Interviewer: The target is a bacterial stress-response A/B barrel domain-containing protein: MIKHIVMWKFKDDAAEADKLEMKRQLEALKGVTPTLIDIEVGLDVLGSDQSKDIVLYSEFASMEDLTAYATHPAHLKVGELVKTLVCERMCVDYEV

The starting design is an 84-residue minibinder: SREMVRRQWRELEELAEELRELGDDDQEVRNQADYEMDEVAPFYIFALRGGSEQSYELFAILADVARSDFEEKIREVRERKRRQ

Structure prediction before any mutation:
């Protein structure tokens, strides 16, 4: 099983409504992209200098399944929104 | 094939360099170049490390999307600078 974790920081001019829409669209991929086993998107509540702003946690059966998710049209469309809102991305992919 | 995956990656690296040069005065533009490469890099590594024919095909799709994104961003930055 592959765990796919992504953290972002928002651009300074990202509107709050757009941040919530990003969370909504990412979570809506569950049941739409067939290889996505589970997903959770969280907005940071601490806001320290070391905090990032939003996190995605997701699960896949394999790297092939993660790749299929990454190339799915629904995911690519959500990615278009994400790229307008964020300025930093960090990612960890690990096997269990 | 692995050789095609390497070629596609090099093409993306060239576009990322072009975008970074255009954005030498704009940290957000440089961050976007890094962002595109960081999104694709795990799938590049996966395809090279022992990927299947399917992984090569899926990487080609991601590379095409990334190329289109770079070309659009490069066009946007050039238009913005032309208006200044």
């Amino acid at each position: 099983m592959i765990k796919h974790i992504v953290m972002w920081k928002f651009k300074d001019d990202a509107a709050e409504a757009d941040k919530l829409e990003m969370k909504r669209q990412l979570e809506a991929l569950k049941g739409v992209t067939p290889t996505l086993i589970d997903i959770e998107v969280g907005l940071d509540v601490l806001g320290s200098d070391q905090s990032k702003d939003i996190v995605l946690y997701s699960e896949f059966a394999s790297m092939e399944d993660l790749t299929a998710y990454a190339t799915h049209p629904a995911h690519l469309k959500v990615g278009e929104l994400v790229k307008t809102l964020v300025c930093e991305r960090m990612c960890v992919d690990y096997e269990v | 094939s692995r050789e095609m995956v390497r070629r596609q990656w090099r093409e993306l690296e060239e576009l990322a360099e072009e975008l970074r040069e255009l954005g030498d005065d704009d940290q957000e533009v440089r961050n976007q170049a890094d962002y595109e490469m960081d999104e694709v890099a795990p799938f590049y590594i996966f395809a090279l490390r022992g990927g299947s024919e399917q992984s090569y095909e899926l990487f080609a799709i991601l590379a095409d999307v990334a190329r289109s994104d770079f070309e659009e961003k490069i066009r946007e930055v050039r238009e913005r600078k032309r208006r200044q």

How does it sit?

Designer: Its second and third helices form the interface. Binder Phe43, Phe46, Leu58, Ile61 and Leu62 cover the target's helical stretch from Met63 to Thr71. Binder Tyr35 hydrogen-bonds to target Trp8, while binder Glu36, Glu39 and Asp69 form salt bridges with target Lys83. All structures and outcomes here are computed, not measured.

Interviewer: How would you classify the effect of p.Glu36Gln with p.Phe46Lys?

Designer: Predicted binding decreases. The substitutions remove a charge paired with target Lys83 and a ring resting on target Met63 and Glu64. Either could matter, and the variant has no reliable placement.

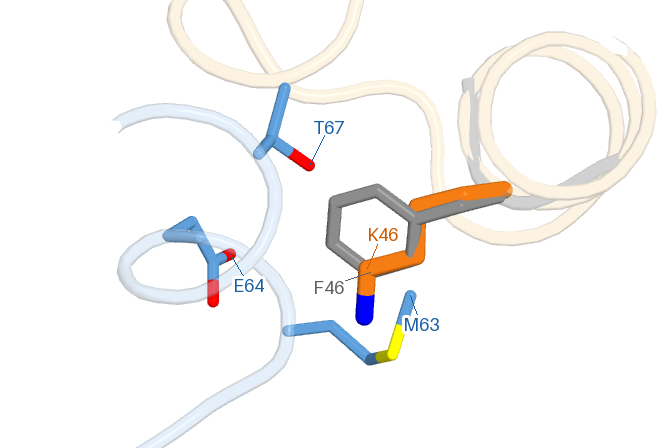
The p.Phe46Lys variant is laid onto the earlier pose near target Met63 and Glu64, with the old side chain gray, the new orange and target residues blue. These views use one predicted model apiece and draw its polar contacts as dashes; some don't hold up in repeat predictions, and the text doesn't count them.

Interviewer: Are p.Phe43Gln, p.Leu58Ile and p.Asp69Asn together deleterious?

Designer: Yes, they are predicted to be. The original residues pack along target Leu66 to Thr71 and pair with target Lys83. Their replacements cannot be located with confidence, so lost packing or charge is only a possible cause.

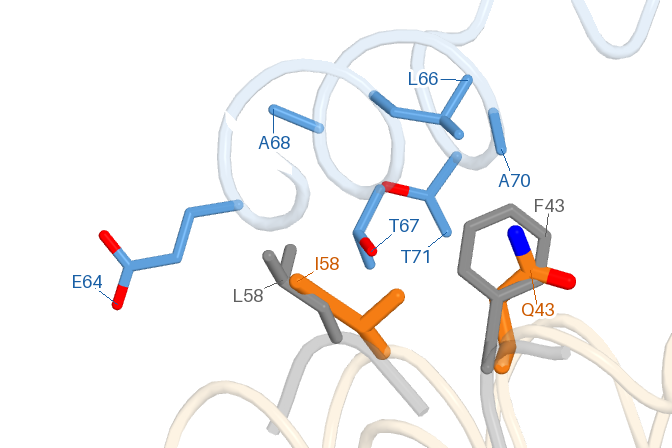
Substitutions p.Leu58Ile and p.Phe43Gln appear near target Leu66, Thr67 and Thr71.

Interviewer: How does p.Asn31Gly look for binding?

Designer: Unremarkable, with predicted binding about the same. Binder Asn31 only grazes target Cys87, and glycine makes no lasting contact. The starting design remains the parent sequence.

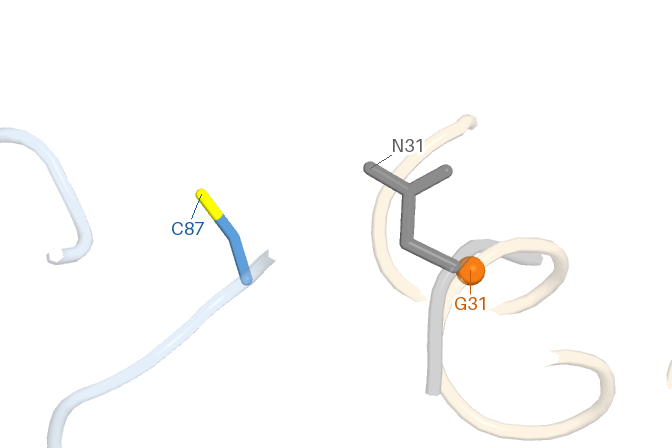
Substitution p.Asn31Gly appears near target Cys87.

Interviewer: What does p.Pro42Glu do to the interaction?

Designer: It tightens the modelled interaction. Proline hardly reaches target Asp93, whereas glutamate forms a salt bridge with target Arg89, and the backbone of binder Asp38 gains a hydrogen bond to that arginine. These gains, perhaps helped by removing proline from a helix, seem to outweigh the nearby negative charge of Asp93. This becomes the parent sequence.

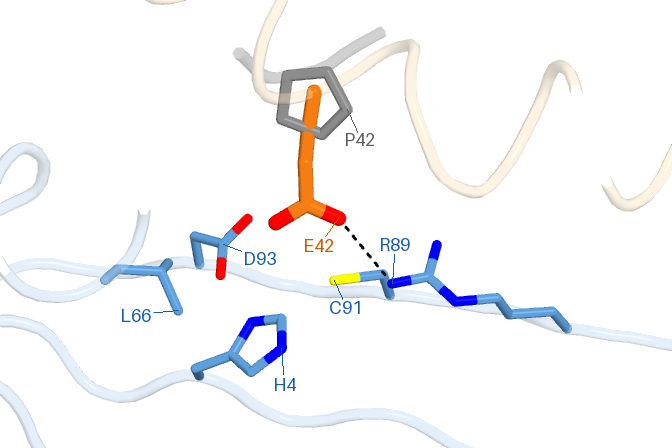
Substitution p.Pro42Glu appears near target Arg89 and Asp93.

Interviewer: Should a design with p.Glu42Met, p.Phe46Ile and p.Leu62Gly bind worse than that parent?

Designer: Yes, far worse by prediction, with no dependable pose. It gives up the acid facing target Arg89, the ring on target Met63 and the side chain covering target Ala70 and Thr71. Their effects cannot be separated.

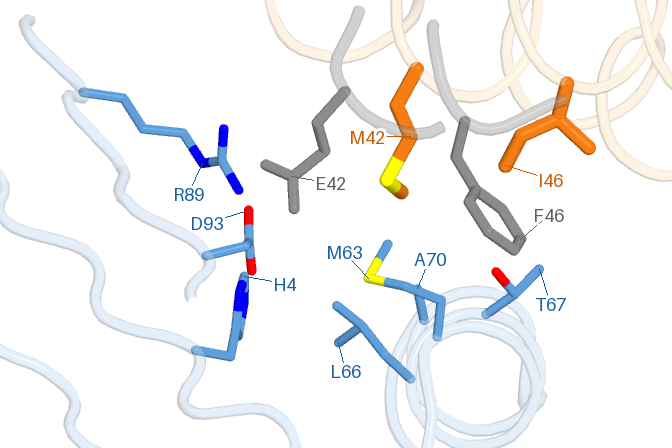
Substitutions p.Glu42Met and p.Phe46Ile appear near target Met63 and Arg89.

Interviewer: Does combining p.Asn31Ala, p.Tyr35Trp and p.Phe43Leu gain or lose affinity?

Designer: It loses a great deal of predicted affinity. Alanine still just brushes target Cys87. Tryptophan keeps much of tyrosine's packing but loses target Trp8, hydrogen bond included, and leucine holds target Thr67 without Leu66 or Ala70. Salt bridges from binder Glu28 and Glu36 to target Lys11 and Lys83 also disappear.

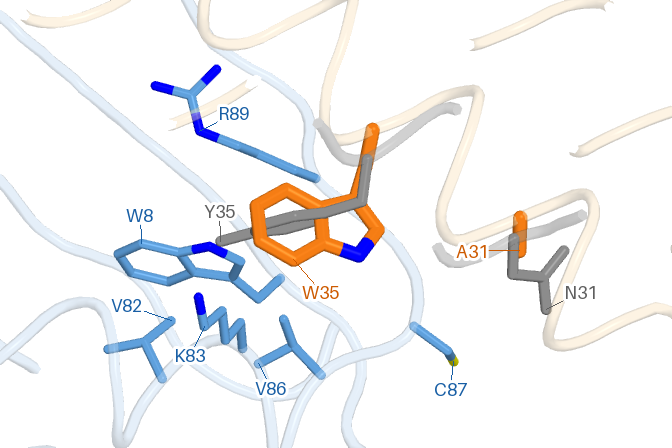
Substitutions p.Tyr35Trp and p.Asn31Ala appear near target Trp8, Lys83 and Cys87.

Interviewer: Is binding increased, decreased or unchanged by p.Glu42Thr with p.Phe46His?

Designer: Sharply decreased, in the prediction. Threonine trades the salt bridge to target Arg89 for a hydrogen bond to target Asp93. Histidine, more polar than phenylalanine, keeps target Met63 but loses Glu64.

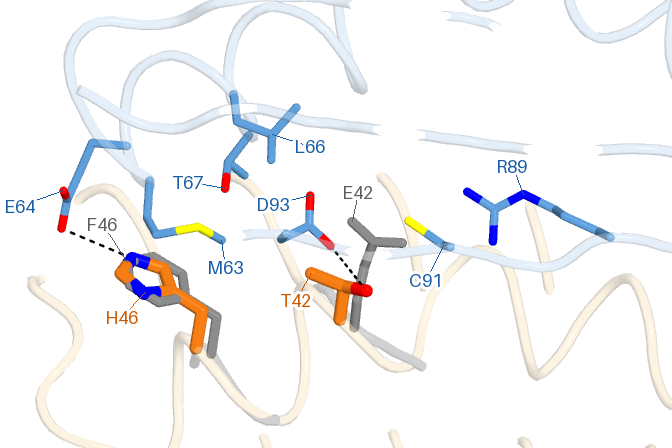
Substitutions p.Glu42Thr and p.Phe46His appear near target Met63, Arg89 and Asp93.

Interviewer: Is p.Phe46Asn alone deleterious?

Designer: Yes, computed binding is weaker. Asparagine touches target Met63 but no longer Glu64. A small amide probably covers this methionine-containing patch less well than an aromatic ring.

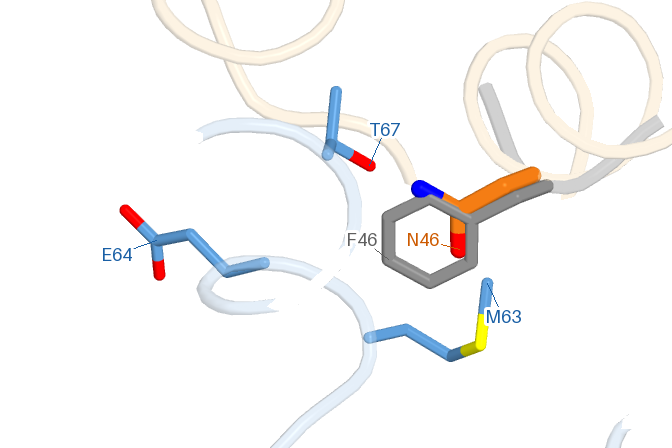
Substitution p.Phe46Asn appears near target Met63 and Glu64.

Interviewer: How do p.Glu42Pro, p.Phe43Tyr and p.Phe46Tyr look together?

Designer: Very poor; predicted binding deteriorates greatly. Proline forfeits the salt bridge to target Arg89, binder Tyr43 merely skims target Met63, Leu66 and Ala70, and binder Tyr46 rests on Met63. Binder Asp38 and Glu39 also lose their bonds to target Arg89 and Lys83. No single substitution can be blamed.

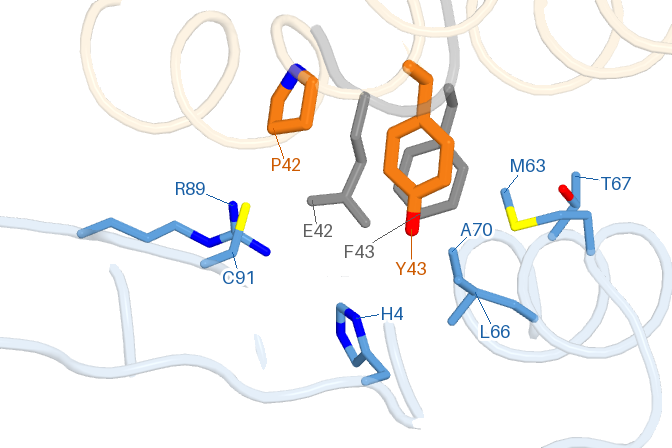
Substitutions p.Phe43Tyr and p.Glu42Pro appear near target Leu66, Ala70 and Arg89.

Interviewer: What do p.Phe46Ser and p.Leu62Gln do to the interaction?

Designer: They are expected to loosen it severely. Polar residues replace hydrophobic ones that covered target Met63, Glu64, Ala70 and Thr71. Lost packing is plausible, though no trustworthy pose emerges.

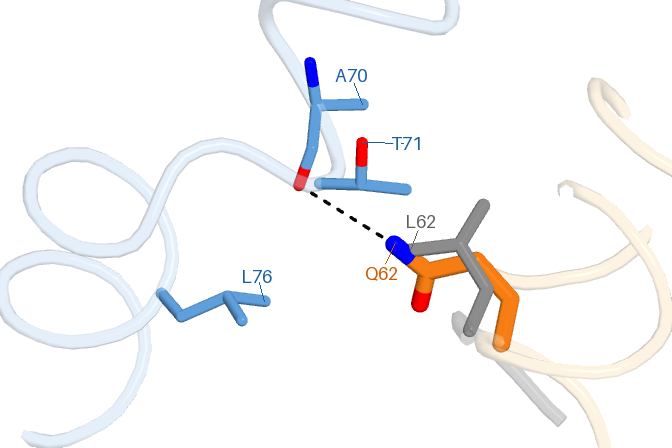
Substitution p.Leu62Gln appears near target Ala70, Thr71 and Leu76.

Interviewer: Should the p.Phe43Leu, p.Phe46Met and p.Leu58Asn design bind worse than the parent sequence?

Designer: Yes, it is predicted to. Binder Leu43 retains only target Thr67, while binder Met46 lies on target Met63 and Thr67. Binder Asn58 hydrogen-bonds to that threonine but leaves target Ala68. Farther away, binder Tyr35 loses its hydrogen bond to target Trp8.

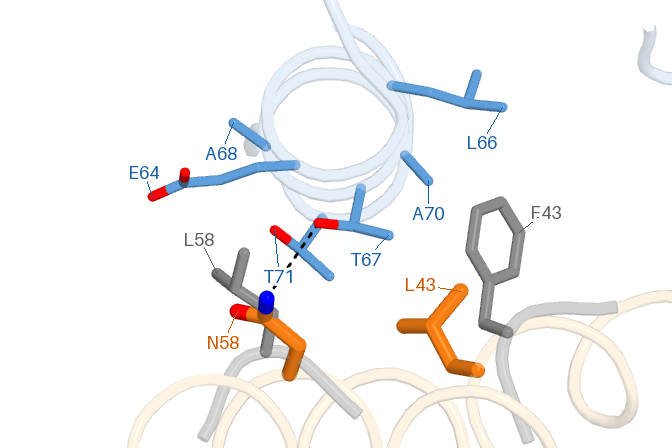
Substitutions p.Leu58Asn and p.Phe43Leu appear near target Thr67, Ala68 and Thr71.

Interviewer: Does p.Glu39Asp with p.Phe46Leu gain or lose affinity?

Designer: It loses modelled affinity. The shorter acid switches its salt bridge from target Lys83 to Arg89, and leucine reaches only target Met63. The hydrogen bond between binder Tyr35 and target Trp8 goes too.

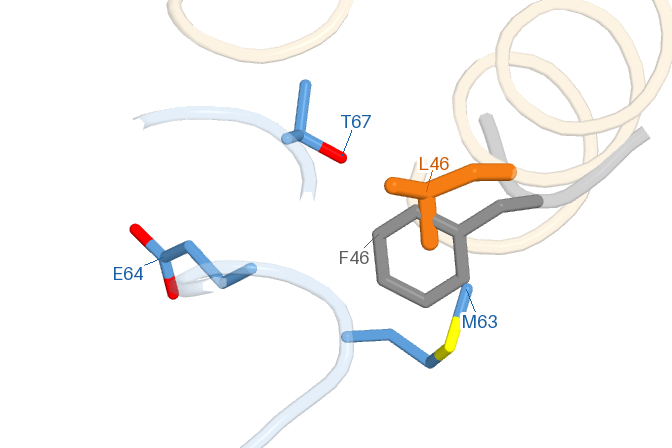
Substitution p.Phe46Leu appears near target Met63 and Glu64.

Interviewer: How would you classify p.Phe46Arg?

Designer: Predicted binding is greatly decreased. Arginine might seem a natural partner for target Glu64, but the variant has no convincing placement. I infer that this site values ring packing over a complementary charge.

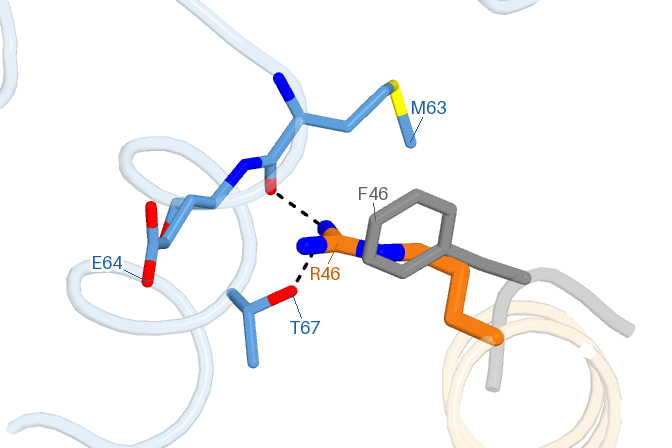
Substitution p.Phe46Arg appears near target Met63, Glu64 and Thr67.

Interviewer: Is combining p.Glu36Arg, p.Glu42Ser and p.Leu58Asn deleterious?

Designer: Yes, according to the prediction. Both replaced acids lose their salt bridges, to target Lys83 and Arg89. Arginine finds no stable partner, serine hydrogen-bonds to target Asp93, and asparagine keeps target Thr67 and Thr71 without Ala68. Binder Glu39 also loses its bridge to Lys83.

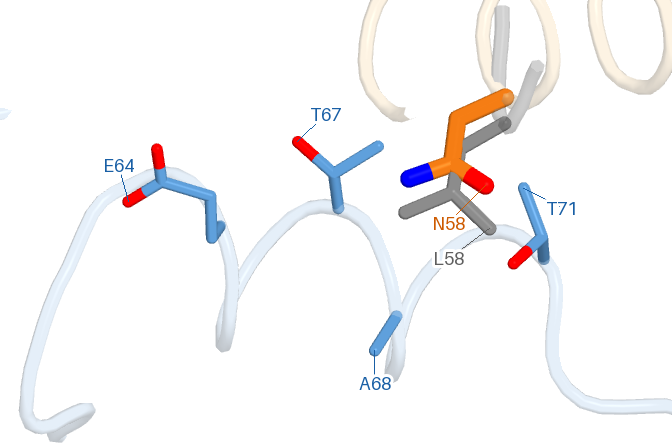
Substitution p.Leu58Asn appears near target Thr67, Ala68 and Thr71.

Interviewer: How do p.Glu28Tyr, p.Glu42Val and p.Phe43Val look?

Designer: Poor; computed binding deteriorates. Tyrosine replaces a salt bridge to target Lys11 with a hydrogen bond and packing. Binder Val42 touches target Leu66 instead of pairing with Arg89, and binder Val43 reaches only target Thr67. The new contacts apparently fail to compensate.

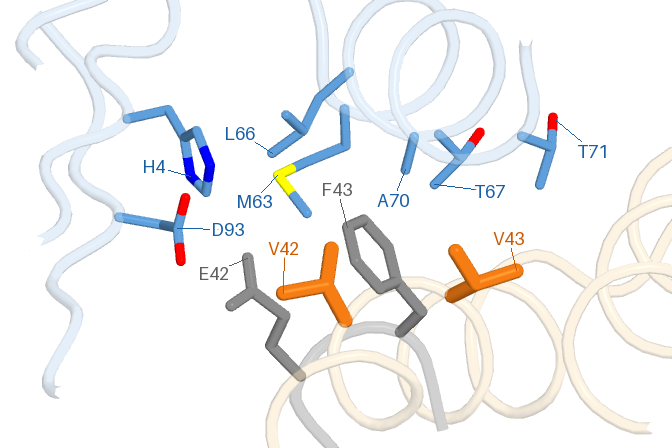
Substitutions p.Glu42Val and p.Phe43Val appear near target Leu66, Thr67 and Ala70.

Interviewer: What do p.Asp38Asn, p.Phe46Tyr and p.Leu58Gln do to the interaction?

Designer: They are predicted to tighten it. Binder Asn38 keeps its backbone hydrogen bond to target Arg89 and adds packing and hydrogen bonds to that residue, including its backbone. Unlike aspartate, an amide side chain can donate as well as accept. Tyrosine keeps a ring on target Met63, glutamine hydrogen-bonds to target Thr71, and binder Gln54 now meets target Glu64. The credit cannot be divided, and all three enter the parent sequence.

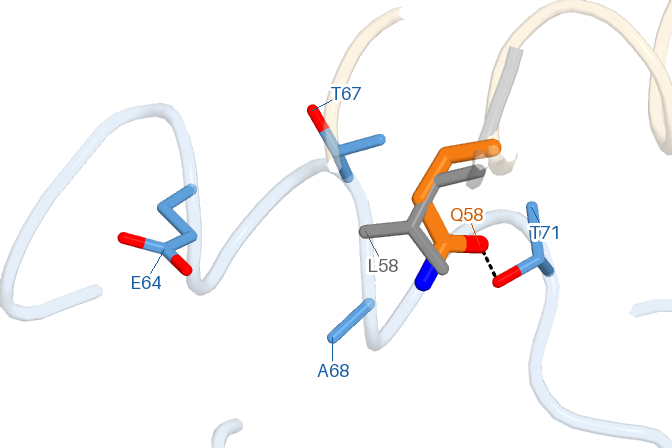
Substitution p.Leu58Gln appears near target Thr67 and Thr71.

Interviewer: Should p.Phe43Tyr with p.Gln58His bind worse than this parent?

Designer: No, it is expected to bind better. Tyrosine preserves the packing on target Leu66, Thr67 and Ala70, unlike in the earlier design with binder Pro42, so context seems to matter. Histidine shifts the hydrogen bond from target Thr71 to Thr67 and regains packing on Ala68. Both substitutions carry forward.

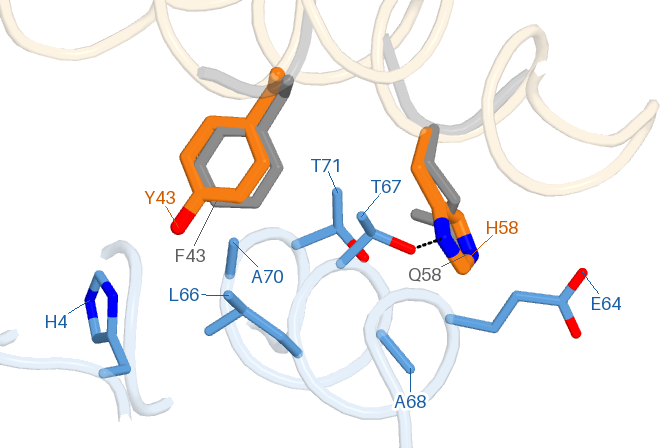
Substitutions p.Gln58His and p.Phe43Tyr appear near target Leu66, Thr67, Ala68 and Ala70.

Interviewer: Does the p.Glu28Lys, p.Asn38Trp and p.His58Ile design gain or lose affinity?

Designer: Its predicted affinity falls steeply. Binder position 28 is marginal before and after. Tryptophan lies against target Glu88 and retains only the backbone hydrogen bond to target Arg89. Isoleucine loses target Ala68 and the hydrogen bond to Thr67, while binder Tyr43 slips off target Leu66. Hydrophobic bulk seems a poor exchange for those polar contacts.

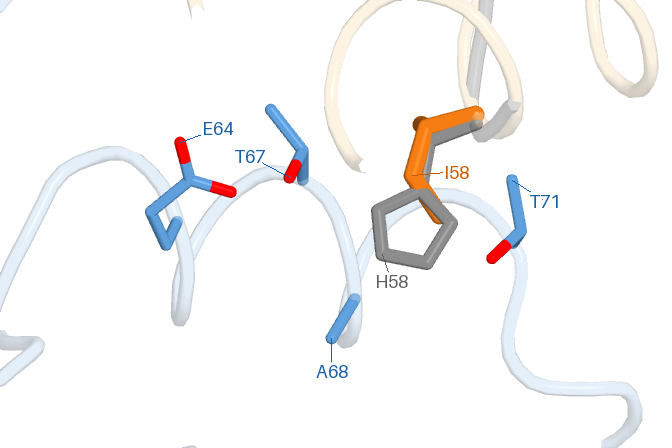
Substitution p.His58Ile appears near target Thr67, Ala68 and Thr71.

Interviewer: Which design is best overall?

Designer: The one carrying p.Asp38Asn, p.Pro42Glu, p.Phe43Tyr, p.Phe46Tyr and p.Leu58His relative to the start. It has a confidently modelled interface and far better predicted binding. Its sequence is: SREMVRRQWRELEELAEELRELGDDDQEVRNQADYEMNEVAEYYIYALRGGSEQSYEHFAILADVARSDFEEKIREVRERKRRQ

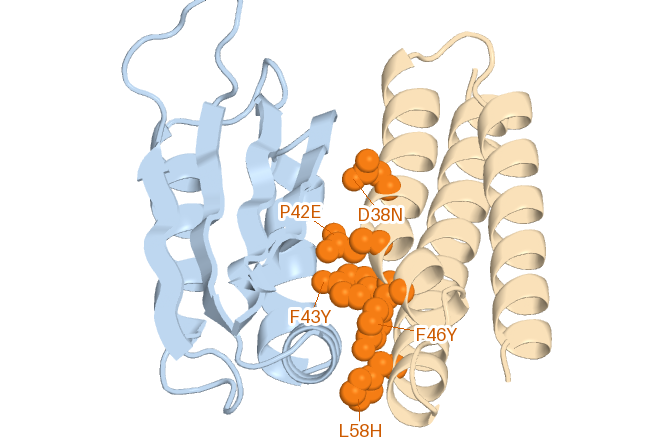
The final complex shows the target in pale blue and the binder in pale orange, with side chains that differ from the start as orange spheres.

Interviewer: What does this target want from a binder?

Designer: The predictions favor polar partners for target Arg89: glutamate at binder position 42, which helps on its own, and asparagine at 38, supported only in combination. They also favor retaining binder Tyr35 against target Trp8, and binder acids at 36, 39 and 69 around target Lys83.

Along the target's helix, they favor phenylalanine or tyrosine at binder positions 43 and 46, hydrophobic residues at 61 and 62, and histidine at 58, which both packs and hydrogen-bonds. The clearest things to avoid are asparagine and arginine at 46, each unfavorable alone. Designs that shrink the ring at 43, remove the acid at 42 or replace leucine at 62 also have weaker predicted binding, though always alongside other substitutions.